# Substitutions in a nanobody designed against BamE

The target is the beta-barrel assembly machine subunit BamE from an unclassified Janthinobacterium.

Target sequence: MQIKLVPTLIIATLLAGCSGAPSESEVRDALSREMTLQTPSFLQVDIPGVVAKIKVLGCSKADTSGYLCDIQGVEGQVSGMRFIKTDKGWSVARK

Starting nanobody, numbered sequentially along its chain: QVQLVESGGSLVQPGGSLRLSCAASGRTDDIDSMGWFRQAPGKEREFVAAIILLFLYKNYADSAKGRFTLSRDNTKNTVYLQMNSLKPDDTAVYYCAAADPKTTNPNAMKGDYWGQGTQVTVSS

The two are predicted to dock like this:
Amino acid sequence: MQIKLVPTLIIATLLAGCSGAPSESEVRDALSREMTLQTPSFLQVDIPGVVAKIKVLGCSKADTSGYLCDIQGVEGQVSGMRFIKTDKGWSVARK
Amino acid sequence: QVQLVESGGSLVQPGGSLRLSCAASGRTDDIDSMGWFRQAPGKEREFVAAIILLFLYKNYADSAKGRFTLSRDNTKNTVYLQMNSLKPDDTAVYYCAAADPKTTNPNAMKGDYWGQGTQVTVSS
Repeated sequence: MQIKLVPTLIIATLLAGCSGAPSESEVRDALSREMTLQTPSFLQVDIPGVVAKIKVLGCSKADTSGYLCDIQGVEGQVSGMRFIKTDKGWSVARK
Repeated sequence: QVQLVESGGSLVQPGGSLRLSCAASGRTDDIDSMGWFRQAPGKEREFVAAIILLFLYKNYADSAKGRFTLSRDNTKNTVYLQMNSLKPDDTAVYYCAAADPKTTNPNAMKGDYWGQGTQVTVSS
């Protein structure tokens, strides 16, 4: 009986390059977690609202590890942030 | 350790403007936010404005909204407070503060690091 091997998907990770970068939603999740960690308690910040307005302009592979992404803040400023994949998902690297 | 040095405090007339600077030096990589507090004679120290550095997100006390503007020079680890339309009630010593959220201090009104302060006097 049975021949149906489930081949298969093991090779999908060979599509490195841009397919290895975090998606926009993964970047936003990482930013939300990082902003939560960095916000002093006396500031009552609507973190989901702030993160929803941030734009992810693109990511490229970093020299050290992970991906360097250009993030446009709510006032239009652009800065580079590095993202690394951990066992708990993508996180902002603290350098 | 982090050292914070304020400058720019002065005597000005009502309606005038001042720009305060706070330069951070030392192990600044651990600092996630910077801000300004003030203390007038006989009053408790009160929050004025703060910025979450990674996101450049700014928050202001009600008394500062519309008149004061925070900004940051990302090349100098320096935060500025532009104060416009100054009133006699703004007379105080202005303190720069910086916070590392990894500390266990739940009362963020006190901050983790403090400068020595700069005097702002708005004369009648």

No binder here has been made or tested; all structures and binding effects are predictions.

## I52K + P101I

Binder I52 in CDR2 rests against target Q38 and T39, and P101 in CDR3 meets target L37 and Q38. Predicted binding is greatly diminished by I52K + P101I. No reliable pose emerges. Burying a lysine or loosening CDR3 could each be responsible.

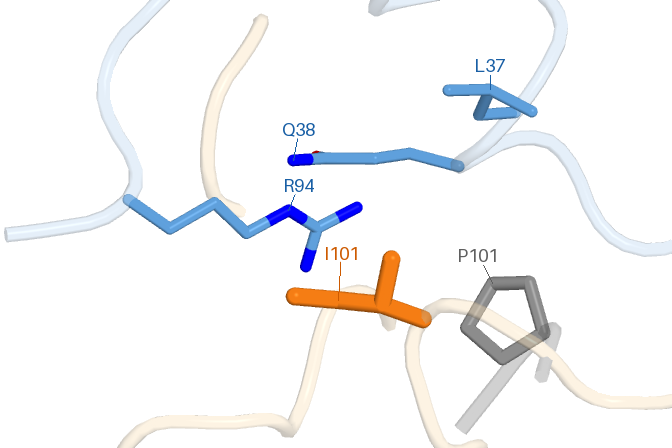
P101I overlaid on the earlier pose near target L37, Q38 and R94, with the old side chain gray, the new one orange and target residues blue. The close-ups each come from a single predicted structure, whose polar contacts are dashed; the description keeps to bonds found in a majority of the models.

## L54R + P106L

Binder L54 in CDR2 contacts target E34, Q38 and M81, while the backbone of P106 in CDR3 hydrogen-bonds to target S41. Following L54R + P106L, modelled binding is sharply reduced. The mutant's placement is uncertain, but losing proline may disturb the loop shape behind that bond.

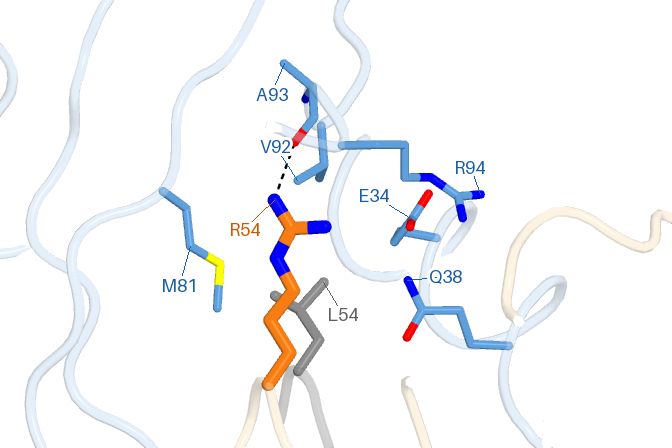
L54R near target E34, Q38, M81 and R94.

## L54S + F55M

Beside binder L54, F55 lies against target helix residues L31, E34 and M35. Where L54S + F55M is made, predicted affinity falls steeply. No dependable complex results, plausibly because two adjacent positions lose hydrophobic bulk at once.

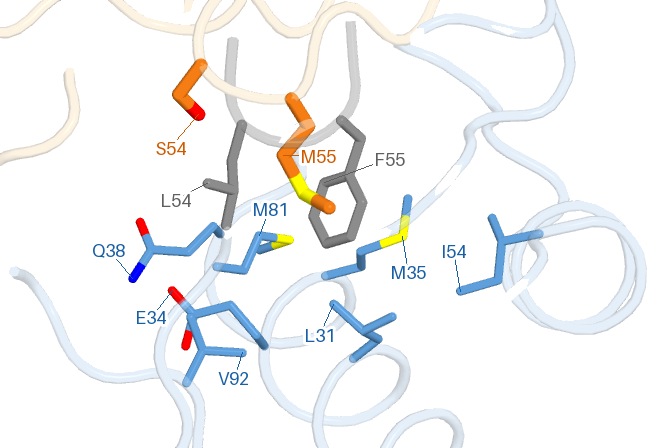
L54S + F55M near target L31, E34, M35 and M81.

## L56R + K58D + P101L

In CDR2, binder L56 touches target Q77 and K58 forms a salt bridge with target E75; binder P101 meets target L37 and Q38. With L56R + K58D + P101L, computed binding suffers badly. The pose is unresolved. Aspartate would probably repel target E75, although the other substitutions may contribute.

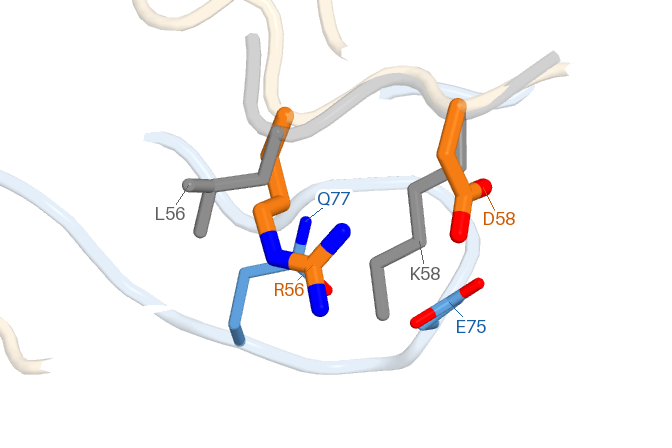
L56R + K58D overlaid on the earlier pose beside target E75 and Q77.

## S33G + N59W

Binder S33 in CDR1 and N59 in CDR2 contact target loop residues P40 and L43, respectively. Prediction places S33G + N59W far below the running best. The mutant has no convincing pose. Tryptophan may crowd the target loop, while glycine removes a contacting side chain.

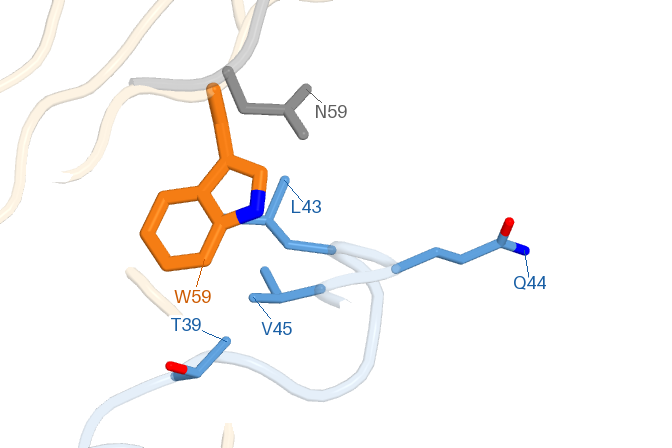
N59W near target T39, L43, Q44 and V45.

## I52L + L54N + A108M

Binder I52 and L54 both contact target Q38, and A108 in CDR3 grazes target P40 and F42. Predicted binding after I52L + L54N + A108M is weaker. L52 meets target T39 and L43, N54 hydrogen-bonds to target Q38, and M108 brushes target S41. Binder F55 also reaches target Q38, but these gains may not repay position 54's lost contacts with target E34 and M81.

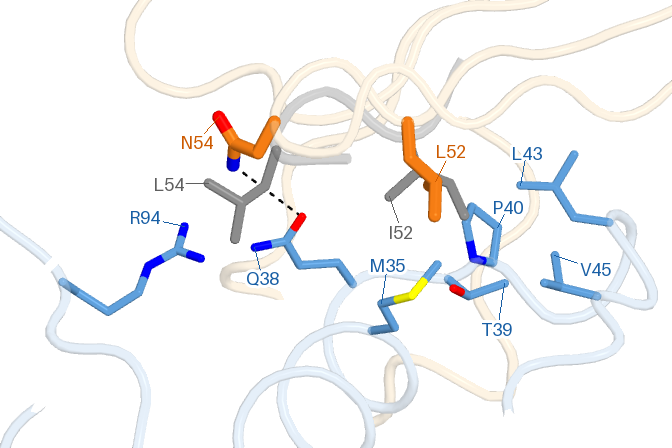
I52L + L54N near target Q38, T39 and L43.

## S33T + A108G

Binder S33 sits against target P40, while A108 only skims target P40 and F42. Modelled binding is enhanced by S33T + A108G, and this mutant replaces the starting design as the running best. T33 keeps its contact and adds a hydrogen bond to the backbone of target Q38, whereas G108 hardly reaches target P40. Threonine's bond and extra methyl group may help, though neither substitution is tested alone.

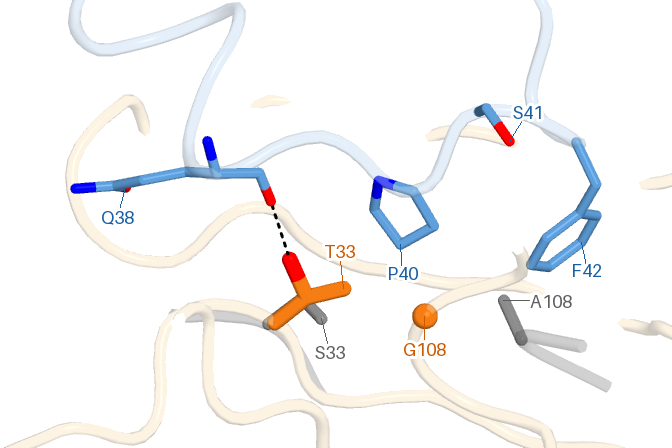
S33T + A108G near target Q38, P40, S41 and F42.

## D32A + Y57L + G108V

Binder D32 in CDR1 contacts target Q38 and forms a salt bridge with target R94. Y57 in CDR2 covers target M35, V45 and V50, and G108 grazes target P40. Following D32A + Y57L + G108V, predicted binding is greatly reduced. A32 loses the salt bridge, L57 misses target M35, and V108 makes no lasting contact. Binder I52 and F55 also release target Q38 and E34, respectively. A likely cause is that leucine covers the hydrophobic patch less fully than tyrosine.

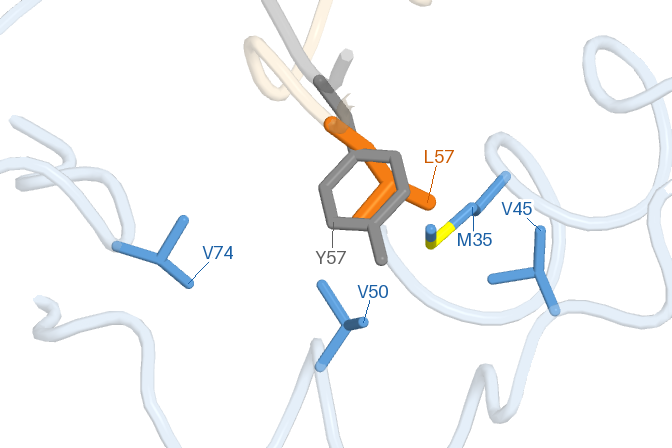
Y57L near target M35, V45, V50 and V74.

## A50S + N59R

In CDR2, binder A50 lightly touches target L43, and N59 rests against it. Where A50S + N59R is made, computed affinity drops sharply. S50 remains marginal, while R59 hydrogen-bonds to the backbone of target L43 and contacts both it and target V45. These added contacts do not explain the decline.

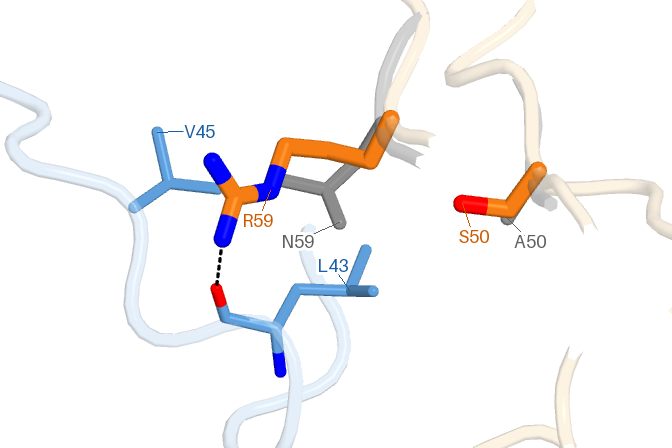
A50S + N59R beside target L43 and V45.

## D29W + Y57W

Binder D29 in CDR1 brushes target K95, and Y57 spans target M35, V45 and V50. With D29W + Y57W, predicted binding suffers heavily. W29 finds no stable partner, W57 trades target V45 for V74, and binder F55 loses target E34. The larger ring may fit the patch poorly and shift its neighbor.

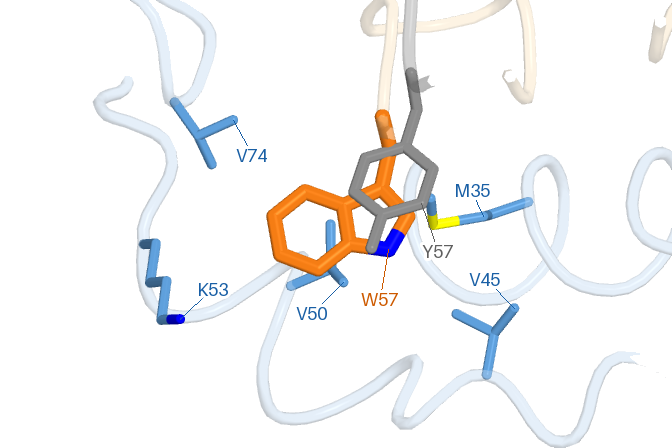
Y57W near target M35, V45, V50 and V74.

## F55M + L56V

Binder F55 contacts target L31, E34 and M35, and L56 meets target Q77. Modelling places F55M + L56V below the running best. M55 now meets target L31, I54 and M81, while V56 retains target Q77. Binder L54 gains target L31 and M35, and I52 loses target Q38. Flexible methionine may cover the helix less well than a flat ring.

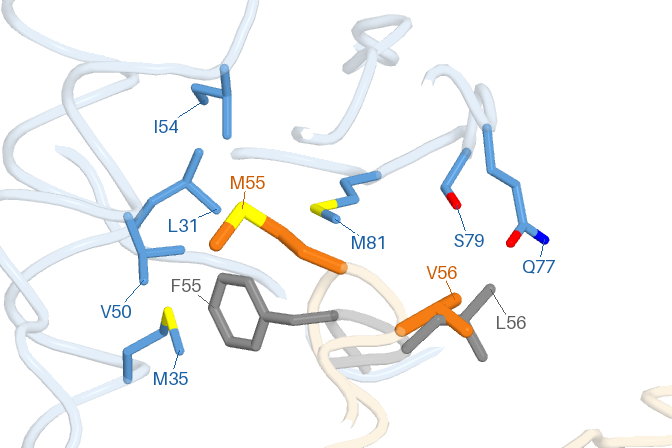
F55M + L56V near target L31, I54, Q77 and M81.

## D32A + L56S

Binder D32 touches target Q38 and pairs with target R94, while L56 leans on target Q77. Predicted binding after D32A + L56S is stronger, and both substitutions carry forward. A32 keeps target Q38 without the salt bridge, S56 only grazes target Q77, and binder M109 loses target P40. The contacts do not explain the gain, but the salt bridge appears dispensable.

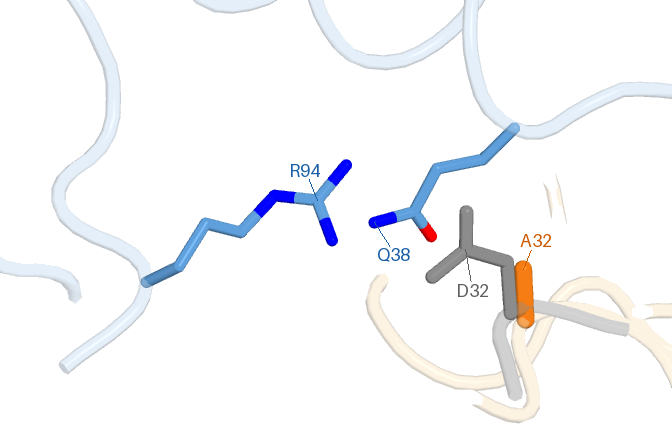
D32A beside target Q38 and R94.

## T103G + K110R

Binder T103 and K110 in CDR3 make no persistent target contact. Computed binding is diminished by T103G + K110R. Neither new residue engages the target, so any effect is presumably indirect, perhaps through loop shape.

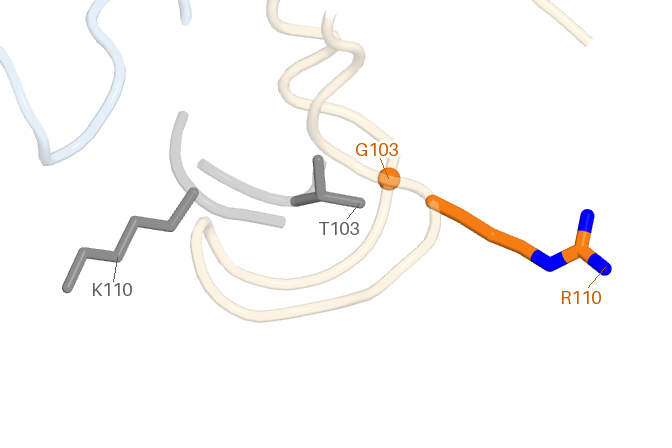
T103G + K110R with the old binder overlaid on the new pose and no target residue close enough to draw.

## N59H + A99S + G111P

Binder N59 contacts target L43, whereas A99 and G111 in CDR3 lack steady target partners. Following N59H + A99S + G111P, predicted binding is enhanced, and all three carry forward. H59 keeps target L43, hydrogen-bonds to its backbone and adds target V45. S99 skims target P40 and F42, and P111 settles against target F42. Binder T33 loses its hydrogen bond, F47 releases target F42, and L54 releases target Q38. Since R59 makes the same contacts as H59 in a much poorer mutant, proline's packing and rigidity or histidine's compactness may matter more.

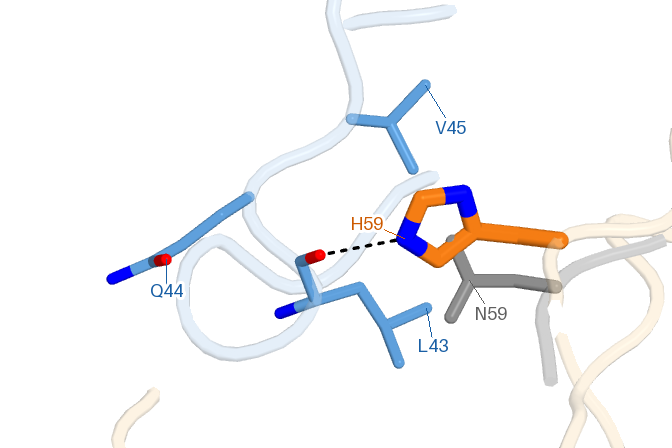
N59H beside target L43, Q44 and V45.

## L54R + N107V + G108V

Binder L54 now contacts target E34 and M81. In CDR3, N107 brushes target S41, and G108 skims target S41 and F42. Where L54R + N107V + G108V is made, predicted affinity is roughly preserved, and the running best stands. R54 forms a salt bridge with target E34 and hydrogen-bonds to the backbone of target A93, but repulsion from target R94 may offset this. Neither valine holds a contact, while binder F55 gains target M81 and M109 gains target F42. Tolerance of arginine here points toward P106L in the earlier pair, although the backgrounds differ.

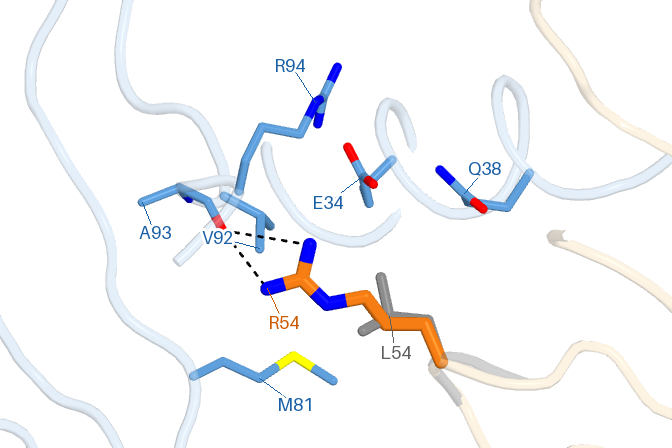
L54R near target E34, M81, A93 and R94.

## L53V + T103G

Binder L53 in CDR2 and T103 in CDR3 have no lasting target contacts. With L53V + T103G, modelled binding is essentially unaffected, and neither is retained. Both positions stay disengaged, and binder Y57 loses target V45. This suggests that K110R contributes to the decline seen with T103G + K110R.

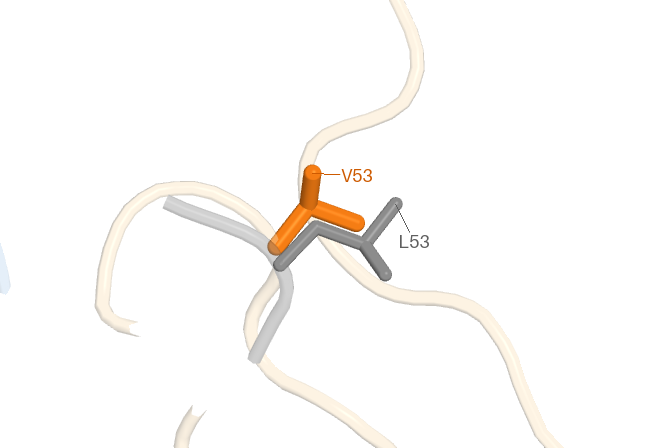
L53V, with no target residue close enough to draw.

## D32A + S33T + L56S + N59H + A99S + A108G + G111P

The overall best design combines these substitutions and is predicted to bind far better than the start, with a confidently modelled interface.

Final sequence: QVQLVESGGSLVQPGGSLRLSCAASGRTDDIATMGWFRQAPGKEREFVAAIILLFSYKHYADSAKGRFTLSRDNTKNTVYLQMNSLKPDDTAVYYCAASDPKTTNPNGMKPDYWGQGTQVTVSS

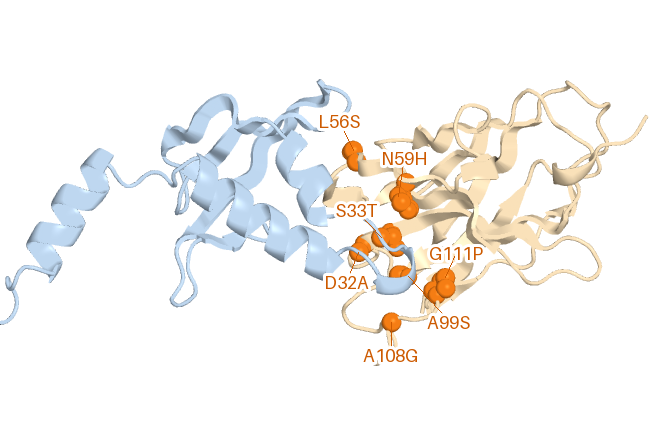
The final complex, with the target pale blue, the binder pale orange and side chains that differ from the start as orange spheres.

The predictions favor an interface led by CDR2, with phenylalanine at binder position 55 against target L31, E34, M35 and I54, and tyrosine at 57 across target M35, V45, V50 and V74. Around them, binder I52 meets target T39, K58 pairs with target E75, and H59 bonds to the backbone of target L43. Binder position 54 accepts leucine or arginine, and small side chains suffice at 32 and 56. The target's loop takes largely nonpolar partners: binder T33 for its P40, framework F37 and CDR3 P111 for its F42, and F47 and A50 for its L43.

The predictions disfavor mutants that replace binder I52, F55, Y57, P101 or P106, put a short polar residue at 54, reverse the charge at 58, or place tryptophan or arginine at 59. Because every mutant combines substitutions, these single-position preferences remain inferences.